User: The target is a YebF family protein from Enterobacterales.

Target sequence: MKIRKKLTFVIVFVLATYYIGNEIQAFVEGTGPSCDTLTYEQAMETISKDYLEYRMPRWDRDSEKLGTRSPVLSFDKENTQLSDVYFVPFKAEGTRGVISYFAIYDCKRGVVEYSVE

Starting antibody Fv, numbered sequentially along each chain: VH: EVQLQESGPSLVKPSQTLSLTCSVTGDSFEDQIWSWIRKFPGNKLEYMGYILYSGRTSYHPSLKSRISITRDTSKNQYYLQLNSVTTEDTATYYCASFLIHVWGAGTTVTVSS VL: DIVLTQSPATLSVTPGDSVSLSCRASQSVSKFLHWYQQKSHESPRLLIKYASELMSGIPSRFSGSGSGTDFTLSINSVETEDFGMYFCQQWNPNLRTFGGGTKLEIK

Folding the sequences together gives this model.
Amino acid sequence: MKIRKKLTFVIVFVLATYYIGNEIQAFVEGTGPSCDTLTYEQAMETISKDYLEYRMPRWDRDSEKLGTRSPVLSFDKENTQLSDVYFVPFKAEGTRGVISYFAIYDCKRGVVEYSVE
Amino acid sequence: EVQLQESGPSLVKPSQTLSLTCSVTGDSFEDQIWSWIRKFPGNKLEYMGYILYSGRTSYHPSLKSRISITRDTSKNQYYLQLNSVTTEDTATYYCASFLIHVWGAGTTVTVSS
Amino acid sequence: DIVLTQSPATLSVTPGDSVSLSCRASQSVSKFLHWYQQKSHESPRLLIKYASELMSGIPSRFSGSGSGTDFTLSINSVETEDFGMYFCQQWNPNLRTFGGGTKLEIK
């Protein structure tokens, strides 16, 4: 009786600490898919949507530089790198200019960030 | 157009924390990823890590336990903090853009008693 | 870590000579290898990205070649302003490393 209760407590404690550790890791790393399970085309589509629908409306500098809110995007598949994130070079071309970017797509967190080349 | 300038102490004692500032002037702080690189005596270069505008960082694995890169978007500045320095951390420290095609002038930090 | 070995460590030449600088990686870096020049008292300058793509404003006498583990920077007809240090750098989102450098000096 006492031995079974002590073993049950140890098993429950071990399972609880394992579960809590997994929840913390999921919160920190995000819950989206690993980037290596996504195709380049899926990553490009996500980046295109994020740029046109999220960055452009919130970041007037791009539309001012480009002269449009609907630039033509051209992605550089050949120079794209995949690790724990997608690093994707692309150009946004508008009526007044072109901006050359790297997109950093964190697939697990579902966020895209940008750097000018 | 974009200009980078490092600032901070030129001498730090062993076991202390090295703290440097990179001031970004010119067009677009928010459009770039910013890096720290150092050059040791003997011309060896080491990429230390980078920071995104969002504050997300990536660090060289050998430094991960003692490096911190942060930024203040209201001041157009980003910062390097390196804890527990030794004489082996004596180097010229550069801030630079992500592709490392725009560099600051560099600041030399000596770690010595 | 990916180790980049540059050779020779020092290369002494006369202006007008054509030279090749070597960078060898301990494991494949595909084409993600960059070349930098650093002259005395200056910050490094990116010459070539992605093994062979010459940066805007860099003279056409500079060229890069290679893929995988073996890379070459070539300077056709060295000029006096070309003397200085040359570094290769492998570029990876998770880890970037530099070679030890080649010093190009006047004979």
């Amino acid at each position: 009786m006492k031995i079974r209760k002590k073993l049950t407590f140890v098993i429950v404690f071990v399972l609880a600490t394992y579960y809590i550790g997994n929840e913390i890791q999921a919160f920190v790393e995000g819950t989206g898919p690993s980037c290596d399970t996504l195709t380049y085309e899926q990553a490009m589509e996500t980046i295109s949507k994020d740029y046109l629908e999220y960055r452009m409306p919130r970041w007037d500098r791009d539309s001012e530089k480009l002269g449009t809110r609907s630039p033509v995007l051209s992605f550089d598949k050949e120079n794209t790198q995949l690790s724990d994130v997608y690093f994707v070079p692309f150009k946004a071309e508008g009526t007044r200019g072109v901006i050359s970017y790297f997109a950093i797509y964190d697939c697990k967190r579902g966020v895209v960030e940008y750097s000018v080349e | 157009e974009v200009q980078l300038q490092e600032s901070g102490p030129s001498l730090v004692k062993p076991s202390q924390t090295l703290s440097l500032t990179c001031s970004v002037t010119g067009d677009s702080f928010e459009d770039q990823i910013w890096s720290w690189i150092r050059k040791f005596p003997g011309n060896k270069l080491e990429y230390m890590g980078y920071i995104l505008y969002s504050g997300r960082t990536s660090y060289h694995p050998s430094l991960k336990s003692r490096i911190s890169i942060t930024r203040d978007t209201s001041k157009n500045q980003y910062y390097l903090q390196l804890n527990s320095v030794t004489t082996e951390d004596t180097a010229t420290y550069y801030c630079a853009s992500f592709l490392i095609h725009v560099w600051g002038a560099g600041t030399t930090v000596t770690v010595s008693s | 870590d990916i180790v980049l070995t540059q050779s020779p460590a020092t290369l002494s030449v006369t202006p007008g000579d054509s030279v090749s600088l070597s960078c060898r990686a301990s494991q494949s870096v595909s084409k993600f290898l960059h070349w930098y020049q650093q002259k005395s008292h200056e910050s490094p300058r990116l010459l070539i990205k992605y093994a062979s793509e010459l940066m805007s404003g860099i003279p056409s006498r500079f060229s890069g070649s290679g893929s995988g583990t073996d890379f070459t920077l070539s300077i056709n007809s060295v000029e006096t302003e070309d003397f200085g240090m040359y570094f290769c750098q492998q570029w990876n989102p998770n880890l970037r490393t530099f070679g030890g450098g080649t010093k190009l000096e006047i004979k």

Expert: All structures and effects on binding are computed estimates, untested by experiment.

User: If we swap in H:Y50G/L:Y50D, with H: and L: marking the antibody's heavy and light chains and target residues unprefixed, does it hold on any differently?

Expert: Yes, its predicted hold is far weaker. L:Tyr50 originally rests against Asn79, while H:Tyr50 has no consistent target contact. The variant cannot be placed reliably on the target, so its contacts offer no explanation. The starting sequence remains the working design.

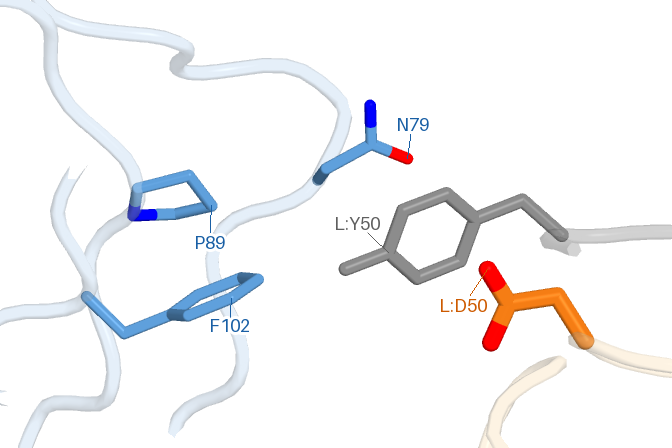
L:Y50D near Asn79, Pro89 and Phe102, with the old side chain gray, the new one orange and target residues blue. Dashes in these pictures mark polar contacts in a single prediction; the description keeps to bonds found in a majority of the models.

User: Does H:E30D/H:I33V confer improved recognition of the target?

Expert: No, predicted recognition is about the same, so neither mutation is adopted. H:Asp30 still touches Trp59 and gains a salt bridge to Arg55, but sits near negatively charged Asp62. H:Val33 retains Ile104 and loses Ser115. The gains and losses may cancel.

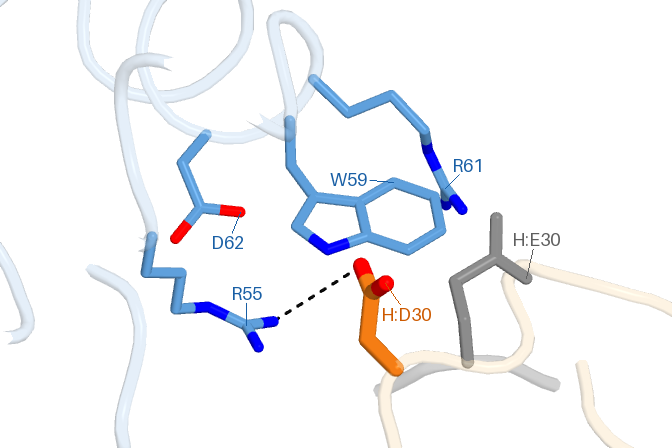
H:E30D among Arg55, Trp59, Arg61 and Asp62.

User: Give me a call on H:D31S/H:Y50S/H:R56S/L:F32Y: keep, cut, or indifferent?

Expert: Cut; modeled binding worsens. H:Ser31 trades salt bridges with Arg55 and Lys65 for a hydrogen bond to Arg55, and H:Ser56 loses the bridge to Asp106. H:Ser50 has no steady partner. The lost charge pairing may outweigh L:Tyr32's new hydrogen bond to the Thr80 backbone.

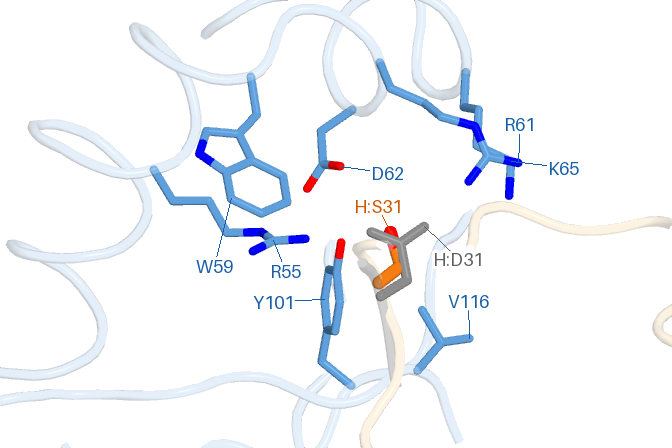
H:D31S with Arg55, Arg61, Lys65 and Val116.

User: What happens to affinity when H:Y53D/H:F98G is introduced?

Expert: Predicted affinity holds steady, and the working design stays. H:Asp53 exchanges packing against Trp59 for a backbone hydrogen bond with Glu113. H:Gly98 gives up the ring that met Phe87, but H:Ile33 shifts from Ile104 to Phe87, perhaps compensating.

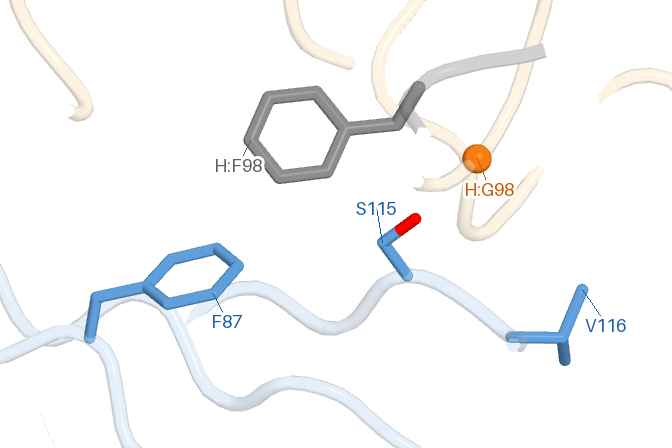
H:F98G beside Phe87, Ser115 and Val116.

User: Tell me if L:P93I/L:N94S compromises binding.

Expert: It doesn't; it is predicted to strengthen it, and both mutations enter the working design. L:Pro93 lay against Gln81 and Phe87. L:Ile93 meets Phe87 and Ile104 and makes a backbone hydrogen bond with Gln81. Isoleucine offers a branched hydrocarbon and the backbone NH that proline lacks, which plausibly suits this patch. L:Ser94 only grazes Ser83, though its share cannot be separated.

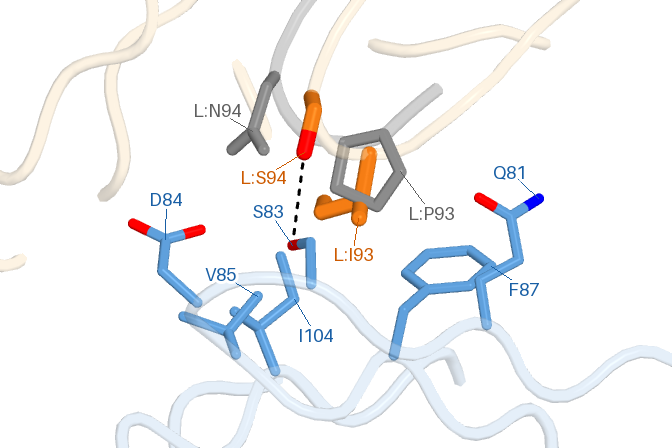
L:P93I/L:N94S with Gln81, Ser83, Phe87 and Ile104.

User: With H:Q32Y/H:Y53N swapped in, does the binder hold on any differently?

Expert: Yes, it is expected to hold on better, and both are carried forward. In the working design, the old residues only skim the target. Now H:Tyr32 lies against Val116 and H:Asn53 forms a backbone hydrogen bond with Glu113, while H:Asp31 gains a salt bridge to Lys65. A closer fit along the Glu113 to Val116 strand may explain the gain.

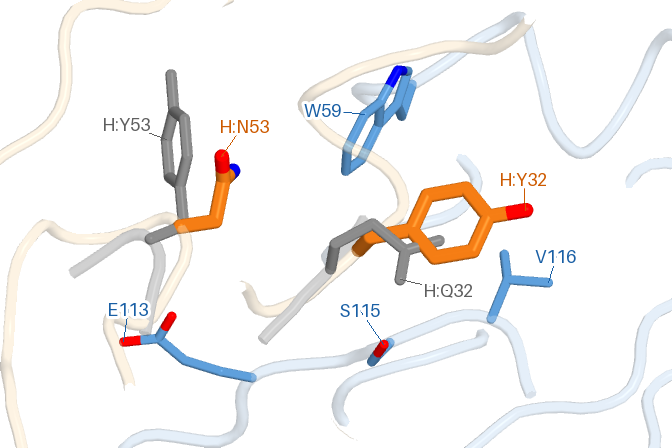
H:Q32Y/H:Y53N with Trp59, Glu113, Ser115 and Val116.

User: Does H:E30D/H:I33V/H:I100G/L:K31R improve recognition?

Expert: Yes, modeled recognition improves, and all four join the working design. H:Asp30 leaves Trp59, H:Val33 keeps Ser115 but loses Ile104, and H:Gly100, like its predecessor, has no stable contact. L:Arg31 preserves lysine's links to Glu78 and Asn79. L:Asn92 gains a hydrogen bond to Gln81 as H:Asn53 loses its own to Glu113. These contacts do not clearly explain the improvement.

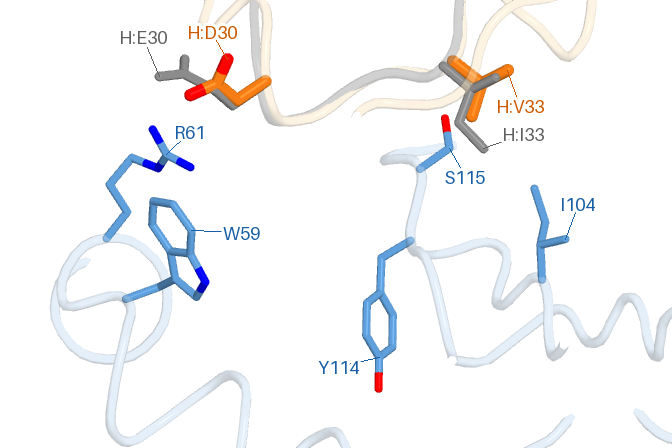
H:I33V and H:E30D with Trp59, Arg61, Ile104 and Ser115.

User: Keep, cut, or indifferent on H:V33N/L:I93Q?

Expert: Cut; predicted binding is far worse. H:Asn33 bonds to the Tyr114 backbone instead of engaging Ser115. L:Gln93 loses Val85, Phe87 and the backbone bond with Gln81. Polar amides seem poor substitutes for nonpolar packing, though either mutation could dominate.

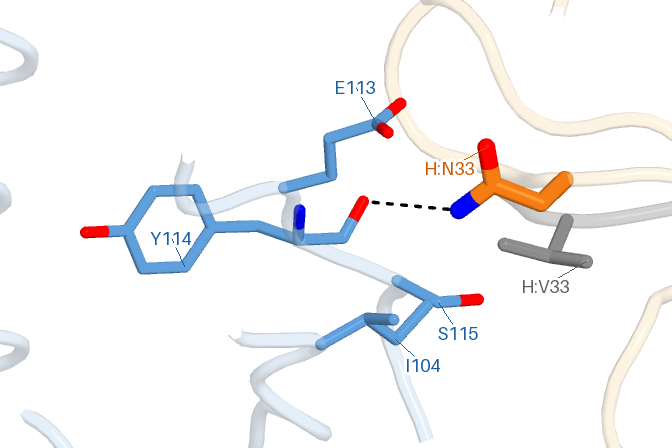
H:V33N near Ile104, Tyr114 and Ser115.

User: What does H:Y32S/L:R31K do to affinity?

Expert: Computed affinity falls. H:Ser32 leaves Val116 for Glu113 and the Tyr114 backbone, and L:Lys31 keeps Glu78 but drops Asn79. H:Asp31 also loses its bridges to Arg55 and Arg61, suggesting that the heavy-chain loop settles less favorably despite its new contacts.

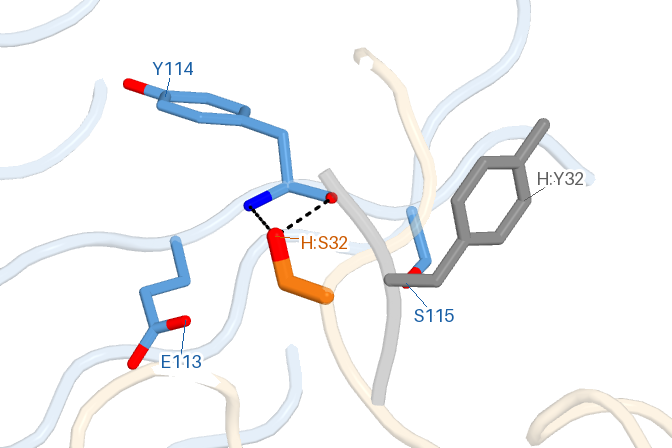
H:Y32S beside Glu113, Tyr114 and Ser115, with the old binder overlaid on the new pose.

User: Tell me whether L:Y50H/L:I93P compromises binding.

Expert: Yes, binding is predicted to suffer. L:His50 stays against Asn79 and adds a hydrogen bond. L:Pro93 still reaches Phe87, but loses Val85 and the backbone bond with Gln81, and L:Asn92 also loses its Gln81 bond. Weaker anchoring there is a plausible cause.

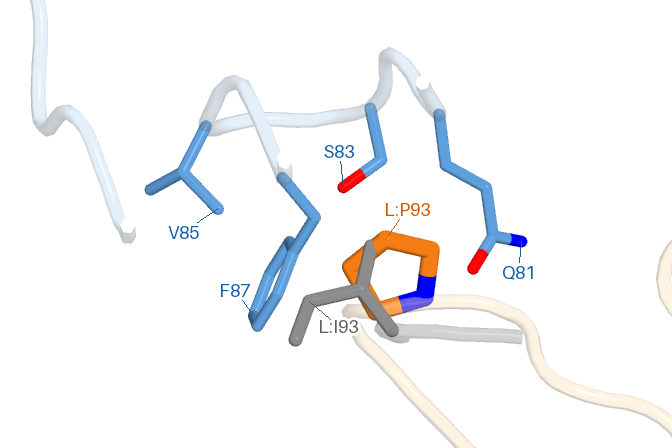
L:I93P with Gln81, Ser83, Val85 and Phe87.

User: Does the H:D31G/H:L52P variant grip the target any differently?

Expert: Yes, its modeled grip loosens. H:Gly31 preserves the backbone bond with Val116 but cannot pair with Arg55, Arg61 or Lys65. H:Pro52 touches Glu113 as leucine did. The missing negative charge is the likelier cause, although proline could also strain its loop.

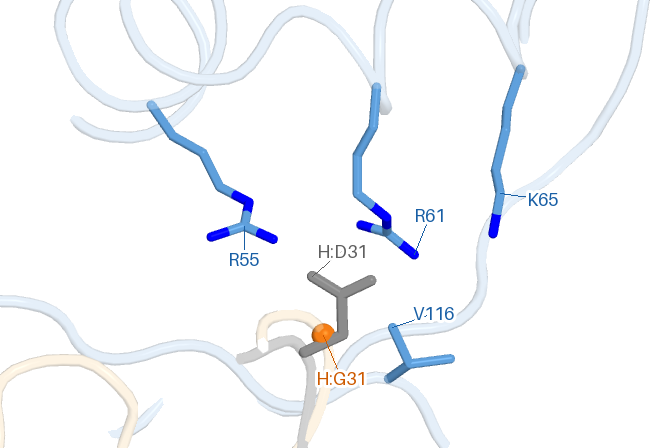
H:D31G with Arg55, Arg61, Lys65 and Val116.

User: Does L:W91F/L:I93P confer better recognition?

Expert: No, predicted recognition worsens. L:Phe91 reproduces tryptophan's contacts with Gln81 and Phe87. L:Pro93 keeps both Val85 and Phe87 this time, yet it and L:Asn92 again lose their bonds to Gln81. That suggests packing alone is insufficient here.

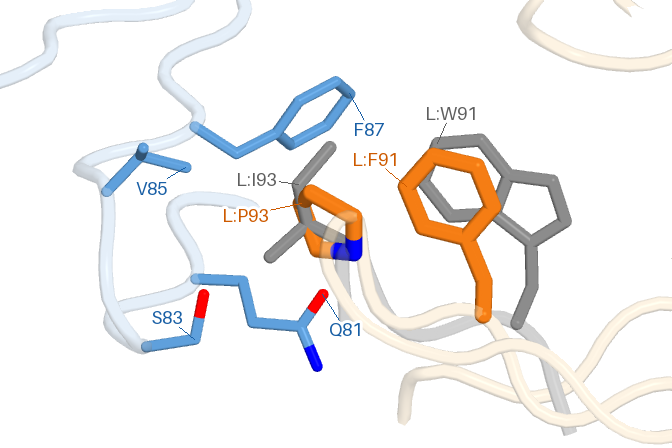
L:W91F/L:I93P beside Gln81, Val85 and Phe87.

User: What's your call on H:Y32S/L:S94T: keep, cut, or indifferent?

Expert: Cut; computed binding drops sharply. H:Ser32 again swaps Val116 for the Tyr114 backbone, and L:Thr94 loses serine's hydrogen bond to Ser83. H:Asp31 also parts from Lys65, and H:Phe98 from Phe102, so the damage may be spread across both chains.

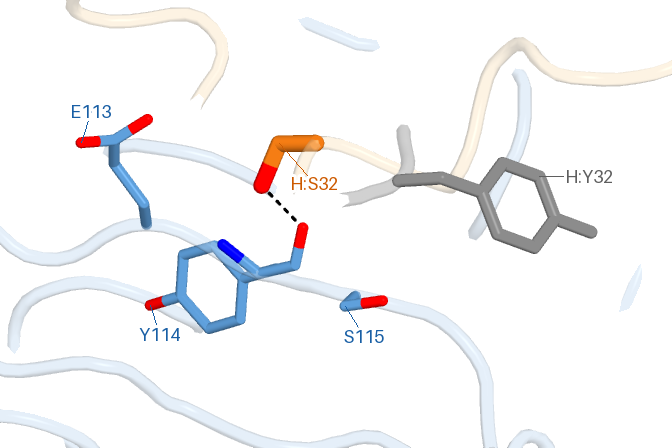
H:Y32S near Glu113, Tyr114 and Ser115, with the old binder superimposed on the new pose.

User: What happens to affinity with H:F98A/L:W91F?

Expert: Predicted affinity falls steeply. H:Phe98 spans Phe87, Phe102 and Ile104, whereas alanine reaches only Phe102. L:Phe91 keeps the old contacts. Lost hydrophobic coverage may matter, but the earlier variant containing H:F98G was neutral. The ring then met only Phe87, so its value probably depends on its surroundings.

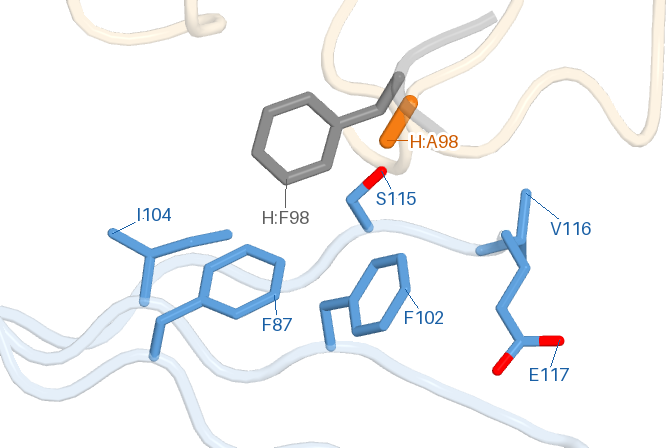
H:F98A with Phe87, Phe102 and Ile104.

User: Tell me if H:Y32Q/L:R31K compromises binding.

Expert: Yes, severely, according to the prediction. H:Gln32 replaces packing against Val116 with hydrogen bonds to Ser115 and the Val116 backbone, while L:Lys31 retains arginine's partners. H:Asp31 loses its bridges to Arg61 and Lys65. As with the serine variants, this suggests H:Tyr32 helps position its charged neighbor.

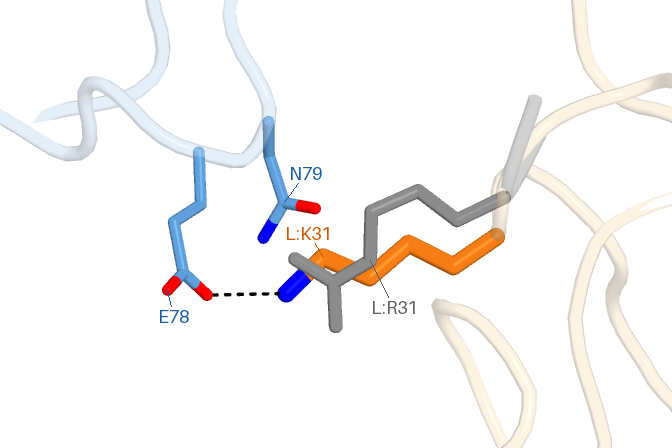
L:R31K beside Glu78 and Asn79.

User: If we swap in H:R56S/H:F98Y, does the hold change?

Expert: Yes, it is expected to weaken. H:Ser56 hydrogen-bonds to Arg109 where arginine lay against it despite their like charges, and H:Tyr98 still covers Phe87, Phe102 and Ile104. The contacts do not explain the decline, though a hydroxyl in that nonpolar patch could be costly.

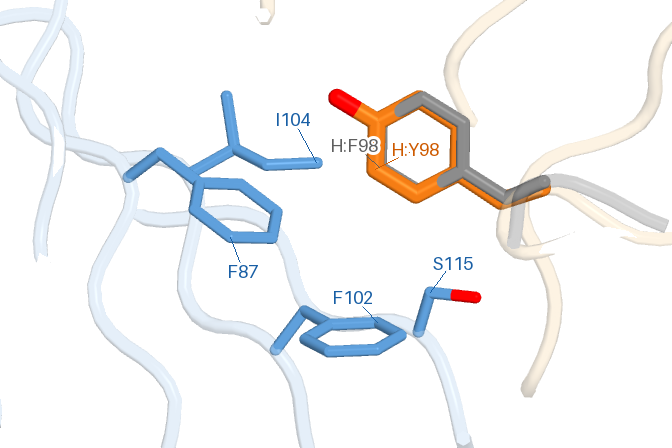
H:F98Y with Phe87, Phe102, Ile104 and Ser115.

User: Is recognition improved by H:R56Y/L:S94L?

Expert: No, modeled recognition worsens. H:Tyr56 loses Arg109 without finding a steady partner, and L:Leu94 touches Ser83 but has no hydroxyl to bond with it. Removing the like-charge pairing apparently does not repay these losses.

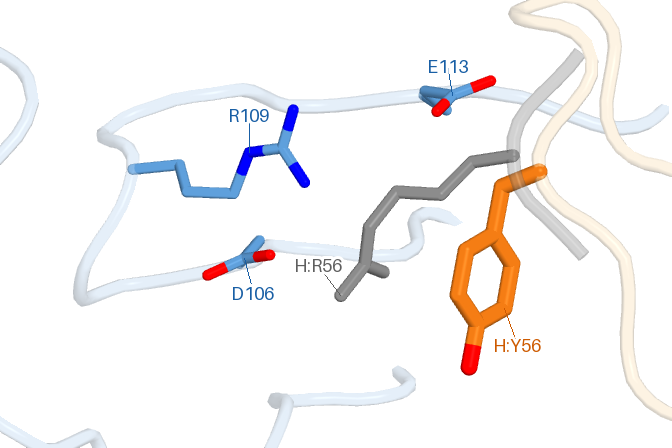
H:R56Y near Asp106, Arg109 and Glu113.

User: Which design comes out best, and what does this target want?

Expert: The best carries H:E30D/H:Q32Y/H:I33V/H:Y53N/H:I100G and L:K31R/L:P93I/L:N94S. It is predicted to bind far better than the start, with a confidently modeled interface.

Its sequence: VH: EVQLQESGPSLVKPSQTLSLTCSVTGDSFDDYVWSWIRKFPGNKLEYMGYILNSGRTSYHPSLKSRISITRDTSKNQYYLQLNSVTTEDTATYYCASFLGHVWGAGTTVTVSS VL: DIVLTQSPATLSVTPGDSVSLSCRASQSVSRFLHWYQQKSHESPRLLIKYASELMSGIPSRFSGSGSGTDFTLSINSVETEDFGMYFCQQWNISLRTFGGGTKLEIK

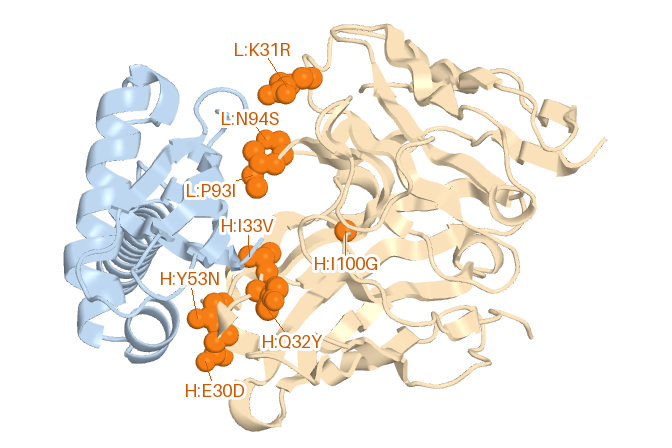
The whole final complex, with the target pale blue, the binder pale orange and side chains that differ from the start as orange spheres.

The predictions favor an acidic H:Asp31 facing Arg55, Arg61 and Lys65, next to an aromatic H:Tyr32 against Val116. H:Val33 and H:Ser54 secure the same target strand through hydrogen bonds with Ser115 and Glu113. The nonpolar surface of Val85, Phe87, Phe102 and Ile104 suits hydrophobic side chains, here H:Phe98, H:Leu99, L:Trp91 and L:Ile93, the last two also bonding to Gln81 through their backbones. Around this core, positive L:Arg31 and L:Lys49 meet Glu78 and Glu117, and the small hydroxyl side chain of L:Ser94 bonds to Ser83.

Because the mutations come in groups, each preference is an inference. With that limit, the predictions argue against removing the charge of H:Asp31, replacing H:Tyr32 with serine or glutamine, putting proline or glutamine in place of L:Ile93, enlarging L:Ser94, or exchanging H:Arg56 or L:Tyr50. They also favor keeping H:Phe98 once it spans the hydrophobic patch, and caution against trading established packing or salt bridges for extra hydrogen bonds.